Substitutions in an antibody Fv against an Oceanospirillaceae sulfurtransferase

The surface covered by the binder is a mostly helical patch on a sulfurtransferase from Oceanospirillaceae, with charged, polar and hydrophobic side chains close together. The binder is an antibody Fv, examined as a ranked series of variants. All structures and outcomes here are computed predictions, and none is an experimental measurement.

Target sequence: MAKHDKTMTKAITLEVDNDGFLLNHFNWNEDIAQQLAENEGIDLTQNHWQLIHLIRQFYQEFDISPAMRPLTKYIKLHLGPEQASSIYLMQLFPQSPAKYLAKIAGLPRPENCL

Starting design: VH: QVQLQESGPGLVKPSETLSLTCTVSGFSLSYSTLHWVRQAPGKGLEWLGVIRPGGSTYYNTPFTSRLTISVDTSKNQFSLKLSSVTAADTAVYYCARGGPPYFRHWGQGTLVTVSS VL: EIVLTQSPDFQSVTPKEKVTITCRASQSVDSDLHWYQQKPDQSPKLLIKHASTLLSGIPSRFSGSGSGTDFTLTINSLEAEDAATYYCQQTEDYPFTFGQGTKLEIK

Structure prediction before any mutation:
Amino acid sequence: MAKHDKTMTKAITLEVDNDGFLLNHFNWNEDIAQQLAENEGIDLTQNHWQLIHLIRQFYQEFDISPAMRPLTKYIKLHLGPEQASSIYLMQLFPQSPAKYLAKIAGLPRPENCL
Amino acid sequence: QVQLQESGPGLVKPSETLSLTCTVSGFSLSYSTLHWVRQAPGKGLEWLGVIRPGGSTYYNTPFTSRLTISVDTSKNQFSLKLSSVTAADTAVYYCARGGPPYFRHWGQGTLVTVSS
Amino acid sequence: EIVLTQSPDFQSVTPKEKVTITCRASQSVDSDLHWYQQKPDQSPKLLIKHASTLLSGIPSRFSGSGSGTDFTLTINSLEAEDAATYYCQQTEDYPFTFGQGTKLEIK
């Protein structure tokens, strides 16, 4: 993978709904994720990226964005119980972890399920 | 394209340590859980444990004092060590990928016999 | 630990007949219950994920149903190649567990 790409400036046009969710989640890449996170005032760290890729794996397998309970169960199985805690998740995605994680991962809004 | 292959000695003496390696390809170790499962001759499947991205592990209760699962990402390998083996540890040992929590991809299995 | 109990342990079946195998969990596993087929000297093969979702390439005669604690694997017209041992597995929580297995033979 290229480590340094100092010569590239990309104008990325985000086609999002009124709530900032990407309209076509198949057009997602990590540059788009950075833009989506910037729009929400979130600085992405390695801990954020770990969760972003994990929720996209969830989506590949279930064809649905997880609500909070299925999300925390999936995180617990894959990363461990510390990373599944509400305190940890709220530190990374304030207010609504399932919603903002899905948004930044370029996935549809989580359904209203418990 | 996803492949897992177990390797190691087929015979281990009682009280010694069983040591196996699973060589993997076709998927990222950064996003997958890696599991060991065994099957004694004529018996059912028994889950042994998992290693997660980042190195944390969970071992099935009977094995917590004897089992070590580890990973070497530079070699695309993960390992099982089971100490103080007895004849009850004779089994086919499988490695499996658990990126999703179920096991779509398994190694072919390797028989380990514990005998003096 | 979540215990999975399969029924029956063994069944001898005439080709073309319907086969039903059950798996009961000691506590709810929601839909995190999966079915595997294992033929002699082979690794297990995933047939059905999440109780009812058939994997690509698996014949449509296989189906799964259930949620919570009671699950069923159905083979709607048994073929000779379906002779194997079948296992359910839960992935609701660690430790993951398997049922004890159901062996199907052809009469």

Binder residues are marked HC for the heavy chain or LC for the light chain, and unmarked residues belong to the target. Numbering runs sequentially along each chain. Each trial is made from, and compared with, the best design so far, initially the starting design.

Trial 1 changes HC Gly99 to Lys, in CDR-H3, and comes out far behind in the prediction. The glycine backbone hydrogen-bonds to Gln57 and His78, whereas the variant has no reliable placement on the target. A long, positively charged side chain may be a poor match for this polar spot.

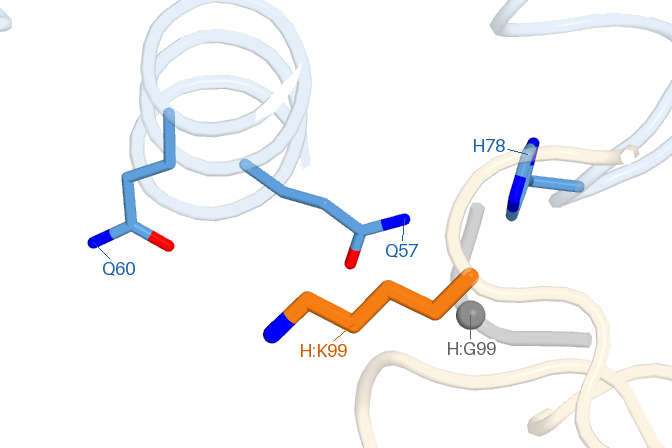
HC Gly99 to Lys near Gln57, Gln60 and His78, with the old side chain gray, the new one orange and target residues blue. In every panel, a dashed line is a polar contact in that particular model; only those that persist from model to model count as bonds in the text.

Trial 2 pairs LC Asp32 to Phe with LC Tyr94 to Pro and falls far behind. The aspartate, in CDR-L1, forms a salt bridge with Lys73, while the tyrosine, in CDR-L3, rests against Leu77 and hydrogen-bonds to its backbone. How the variant sits is uncertain, and either the lost charge or the exchange of an aromatic ring for proline could be responsible.

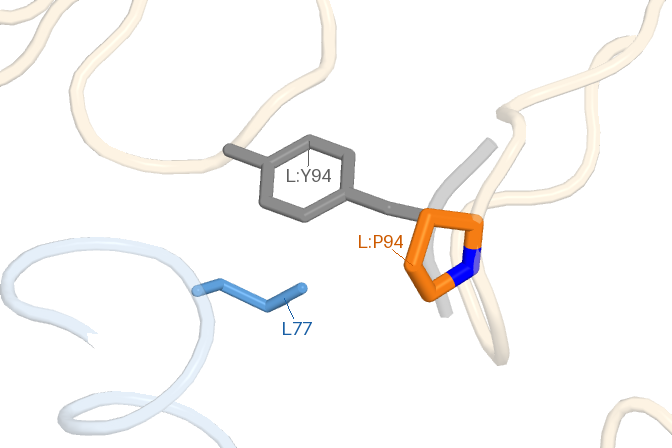
LC Tyr94 to Pro beside Leu77, with the variant overlaid on the earlier design's pose.

In trial 3, LC Phe96 to Asn comes out far behind. This CDR-L3 phenylalanine lies against Leu77. The asparagine's contacts cannot be assigned with confidence, but a small polar amide is probably a poor partner for a leucine side chain.

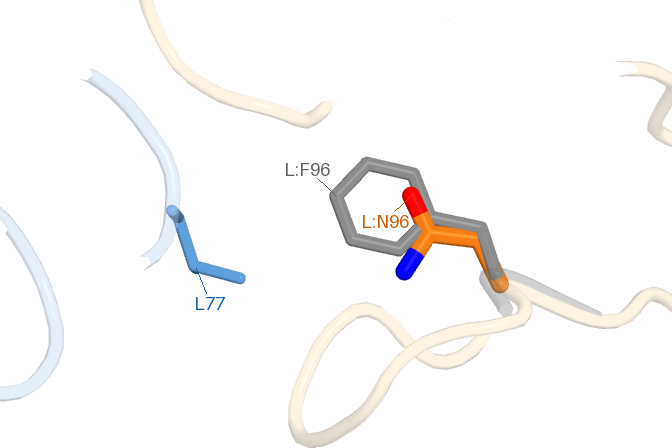
LC Phe96 to Asn beside Leu77, superimposed on the earlier design's pose.

Trial 4, HC Arg52 to Lys in CDR-H2, lands far behind in the prediction. The arginine hydrogen-bonds to the Leu77 backbone and lies along His78, Leu79 and Gly80, where a helix ends. Lysine keeps the charge yet gives no dependable complex, suggesting that the flat guanidinium group and its several hydrogen-bond donors matter.

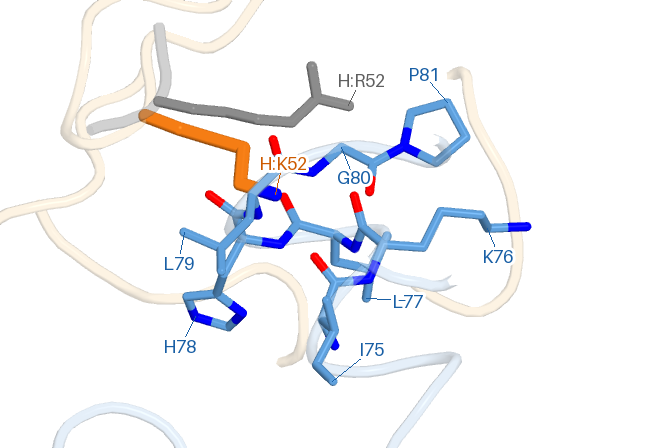
HC Arg52 to Lys beside the target stretch from Ile75 to Pro81, overlaid on the earlier design's pose.

Trial 5 combines HC Pro101 to Thr with LC Asp93 to Thr, and the pair comes out far behind. The proline only grazes Tyr74, Leu77 and His78, and the aspartate forms a salt bridge with Lys76. The new contacts are unresolved. A loosened CDR-H3 is one possible cause, but the two effects cannot be separated.

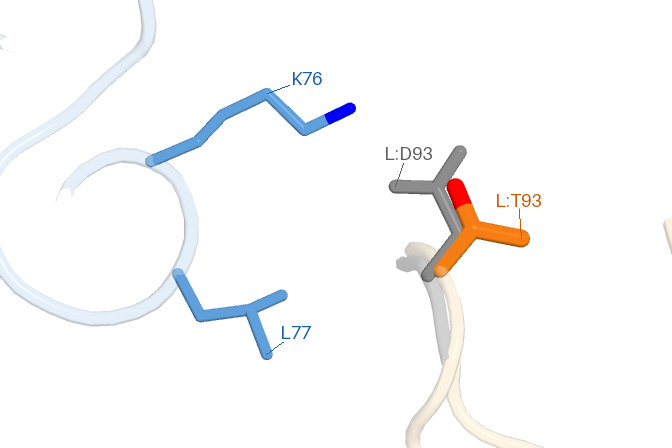
LC Asp93 to Thr near Lys76 and Leu77, shown on the earlier design's pose.

With LC Asp30 to Glu and LC Glu92 to Asp, trial 6 comes out ahead in the prediction. LC Asp30, in CDR-L1, has no steady contact, whereas the longer glutamate forms salt bridges with Arg69 and Lys73. In CDR-L3, LC Asp92 keeps its predecessor's salt bridge with Lys73, although LC Asp93 loses its own with Lys76. The extra reach at LC position 30 plausibly helps, but it is not tested alone. Both substitutions are carried forward.

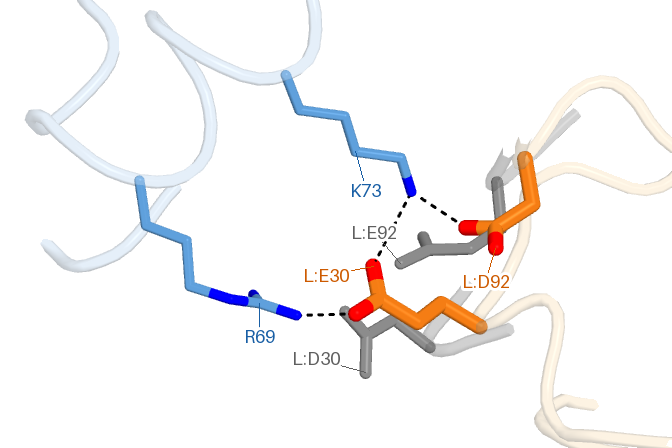
LC Glu92 to Asp and LC Asp30 to Glu, with Arg69 and Lys73.

Trial 7 changes HC Arg52 to Tyr, HC Pro100 to Ile and LC Asp92 to Glu, and ends far behind. In the best design so far, the arginine hydrogen-bonds to the backbone of both Lys76 and Leu77, the proline sits against Glu61, and the aspartate pairs with Lys73. The variant cannot be placed reliably, and losing the arginine is a likely contributor, given trial 4.

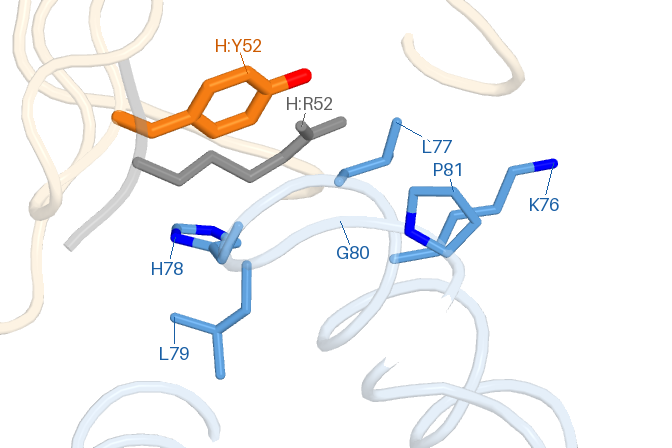
HC Arg52 to Tyr beside the target stretch from Lys76 to Pro81.

HC Arg52 to Gly and LC Lys49 to Asn put trial 8 far behind. Glycine removes the side chain that holds the helix end, and asparagine cannot reproduce the salt bridge between the framework lysine and Glu61. Either loss could matter, and the variant's position on the target is uncertain.

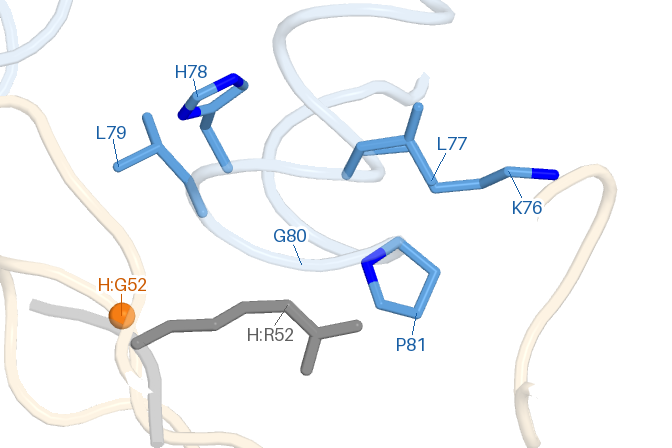
HC Arg52 to Gly, with target residues Lys76 to Pro81.

Trial 9, HC Pro101 to Gln with LC Tyr94 to Ile, comes out far behind. The proline lightly brushes Tyr74 and His78, and the tyrosine holds Leu77. No trustworthy arrangement emerges for the variant, which may suffer from a more flexible CDR-H3, the missing aromatic ring, or both.

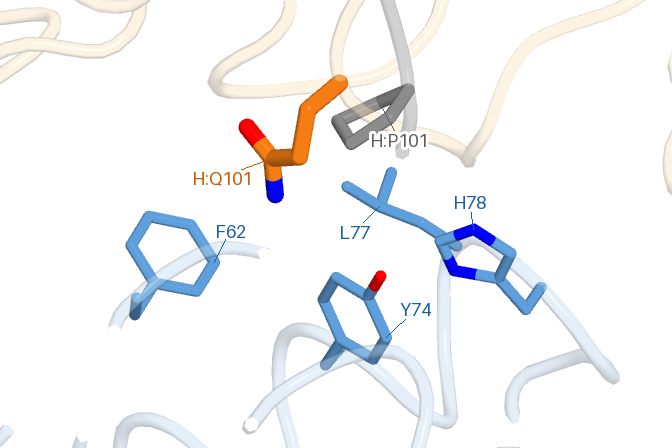
HC Pro101 to Gln among Phe62, Tyr74, Leu77 and His78, overlaid on the earlier design's pose.

Trial 10 makes HC Gly99 to Glu, HC Tyr102 to Phe and LC Asp92 to Thr, and the prediction puts it ahead. Where the glycine now only skims Gln57 and His78, glutamate hydrogen-bonds to both and leans on Gln57. HC Phe102 stays against Glu61 but lacks the tyrosine's hydrogen bond, and LC Thr92 holds Lys73 by a hydrogen bond in place of a salt bridge. The glutamate's new contacts may outweigh these losses, although no single substitution can be credited. All three are carried forward.

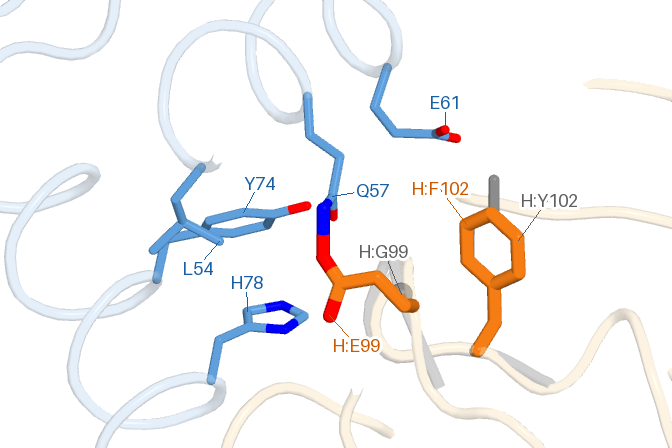
HC Gly99 to Glu and HC Tyr102 to Phe, with target residues including Gln57, Glu61 and His78.

In trial 11, HC Phe102 to Tyr comes out ahead. Both rings sit against Glu61, but the tyrosine hydroxyl restores the hydrogen bond to it. As this is the only substitution, that bond is the likely source of the gain. The tyrosine is kept in the best design so far.

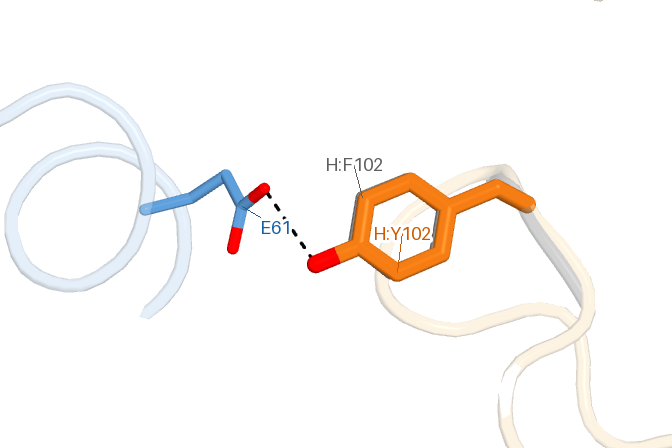
HC Phe102 to Tyr beside Glu61.

Trial 12 brings together HC Tyr31 to Gln, HC Thr33 to Asn and LC His50 to Ile, and falls far behind. In CDR-H1, the tyrosine covers Gln50 and His53 and the threonine meets His78. The histidine, in CDR-L2, hydrogen-bonds to Glu61 and lies against it and Phe62. The variant has no settled placement, perhaps because several parts of the interface are disturbed at once.

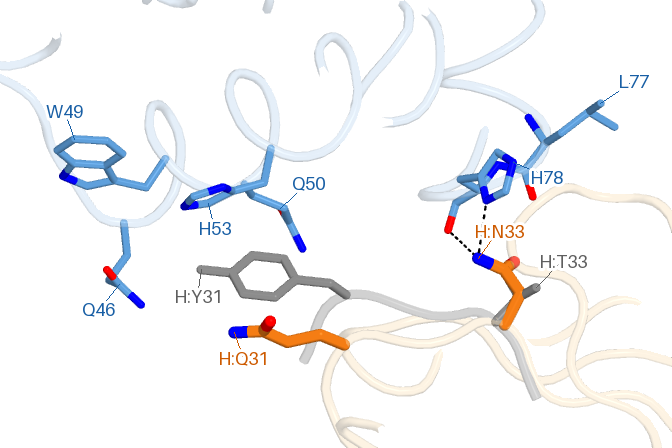
HC Tyr31 to Gln and HC Thr33 to Asn, with target residues including Gln50, His53 and His78.

HC Tyr31 to Glu, HC Ser56 to Leu and HC Tyr102 to Lys leave trial 13 far behind in the prediction. The serine, in CDR-H2, hardly reaches Leu79, whereas one tyrosine engages Gln50 and His53 and the other Glu61. The new contacts are unclear, but exchanging those rings for flexible, charged side chains seems the likelier cost.

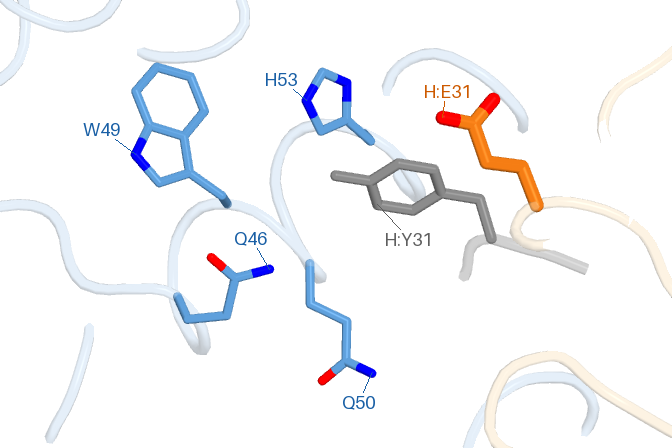
HC Tyr31 to Glu near Gln46, Trp49, Gln50 and His53.

Trial 14 changes HC Glu99 to Tyr, HC Tyr102 to Glu and LC Tyr94 to Met, and comes out far behind. The original residues hydrogen-bond to His78, Glu61 and the Leu77 backbone, respectively. The variant yields no reliable complex. Repulsion between HC Glu102 and Glu61 is one possible cause, and crowding by HC Tyr99 is another.

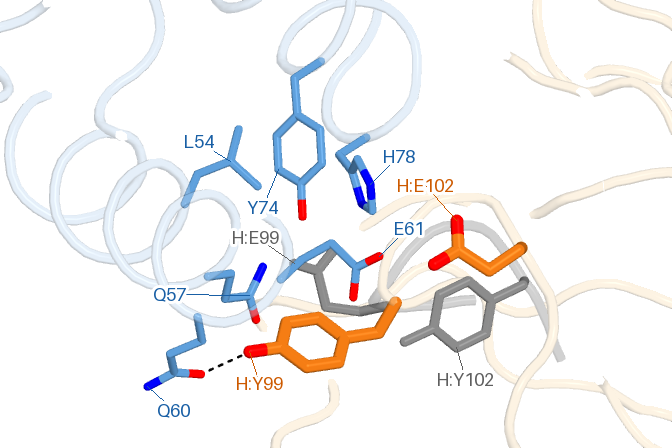
HC Glu99 to Tyr and HC Tyr102 to Glu, with target residues including Gln57, Glu61 and His78.

For trial 15, with HC Ser30 to His, HC Gly98 to Gln and HC Pro101 to Asn, the prediction places the variant far behind. The serine backbone hydrogen-bonds to Gln50, the glycine just reaches His78, and the proline now nestles against Tyr74, Leu77 and His78. The two CDR-H3 substitutions may distort that loop, though the modelled complex is too uncertain to show it.

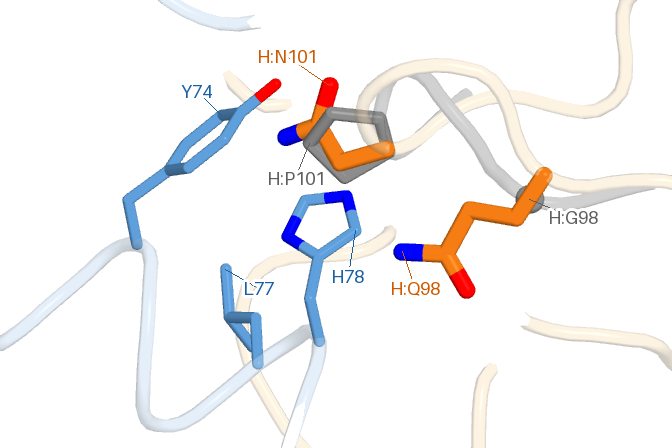
HC Pro101 to Asn and HC Gly98 to Gln, with Tyr74, Leu77 and His78.

Trial 16, LC Tyr94 to His, comes out about level in the prediction. Histidine still rests on Leu77 but makes no hydrogen bond to its backbone, and HC Arg52 loses its bond to the Lys76 backbone. This suggests that a ring against Leu77 matters more here than the hydroxyl. The substitution is not carried forward.

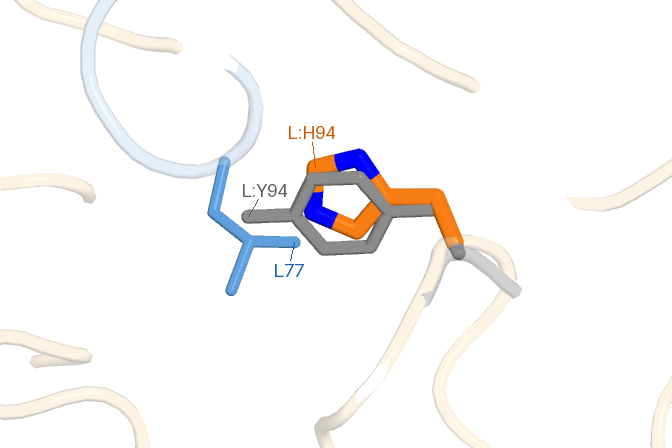
LC Tyr94 to His beside Leu77.

In trial 17, HC Gly98 to Leu falls far behind. The glycine scarcely meets His78, and leucine makes no steady target contact. Nearby, however, HC Glu99 loses its hydrogen bond to His78, and HC Pro101 no longer rests on Tyr74 or Leu77. The added bulk probably reshapes CDR-H3 and displaces these neighbours.

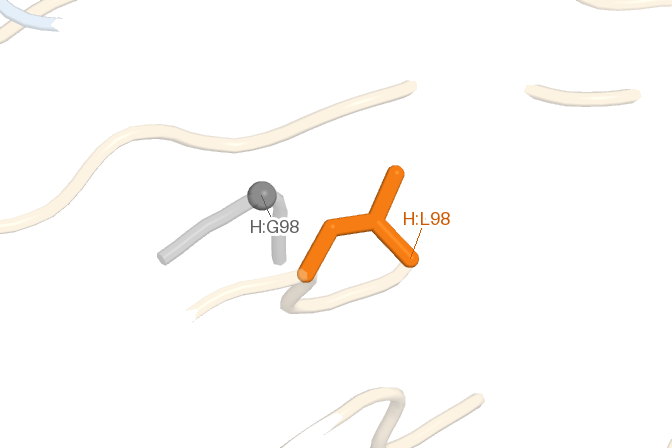
HC Gly98 to Leu, with no target residue near enough to be drawn.

Trial 18 combines HC Tyr31 to Gln, LC Glu30 to Asp and LC Lys49 to His, and comes out far behind. The tyrosine lies on Gln50 and His53, while the glutamate and lysine form salt bridges with Lys73 and Glu61, respectively. A missing ring, a shorter acid or a weaker base could each contribute, and the variant's contacts cannot be established.

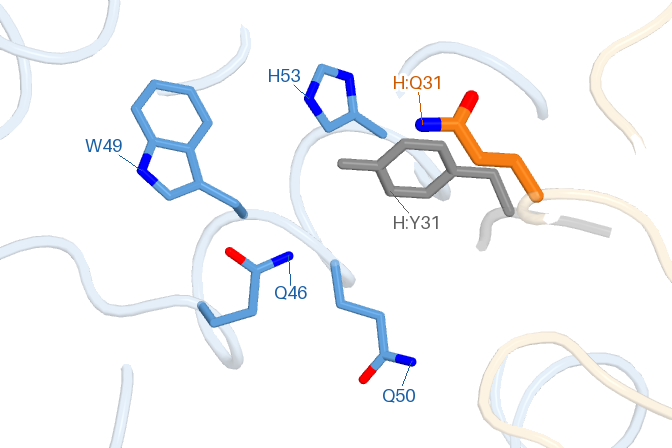
HC Tyr31 to Gln near Gln46, Trp49, Gln50 and His53.

The best design overall is that of trial 11, which comes out far ahead of the start in the prediction and has a confidently modelled interface. Its net substitutions are HC Gly99 to Glu, LC Asp30 to Glu and LC Glu92 to Thr.

Final design: VH: QVQLQESGPGLVKPSETLSLTCTVSGFSLSYSTLHWVRQAPGKGLEWLGVIRPGGSTYYNTPFTSRLTISVDTSKNQFSLKLSSVTAADTAVYYCARGEPPYFRHWGQGTLVTVSS VL: EIVLTQSPDFQSVTPKEKVTITCRASQSVESDLHWYQQKPDQSPKLLIKHASTLLSGIPSRFSGSGSGTDFTLTINSLEAEDAATYYCQQTTDYPFTFGQGTKLEIK

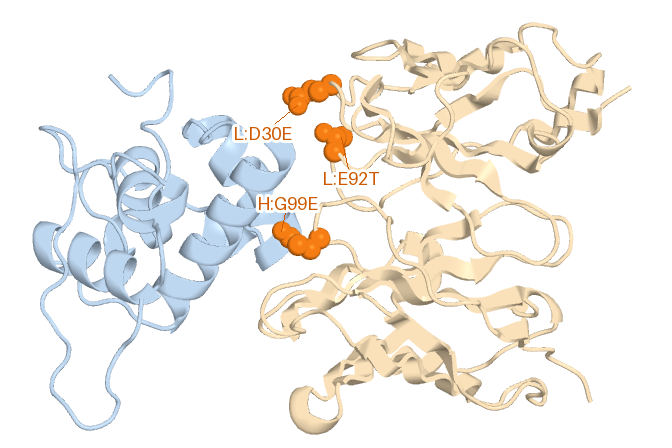
The whole final complex, with the target pale blue, the binder pale orange and the side chains that differ from the start as orange spheres.

The predictions favor a binder that closely surrounds Leu77 and His78, with arginine at HC position 52 bonding to the backbone at the helix end, proline at HC position 101, and aromatic rings at LC positions 94 and 96. At Glu61 they favor the hydroxyl-bearing ring of HC Tyr102, accompanied by HC Pro100, LC Lys49 and LC His50. With support only from combined substitutions, they also favor glutamate at HC position 99 facing Gln57 and His78, tyrosine at HC position 31 over Gln50 and His53, and acidic or hydrogen-bonding partners for Lys73 at LC positions 30, 32 and 92. They disfavor lysine at HC position 52 or 99, a small polar side chain at LC position 96, and bulk in place of HC Gly98, which appears to matter through the shape of its loop.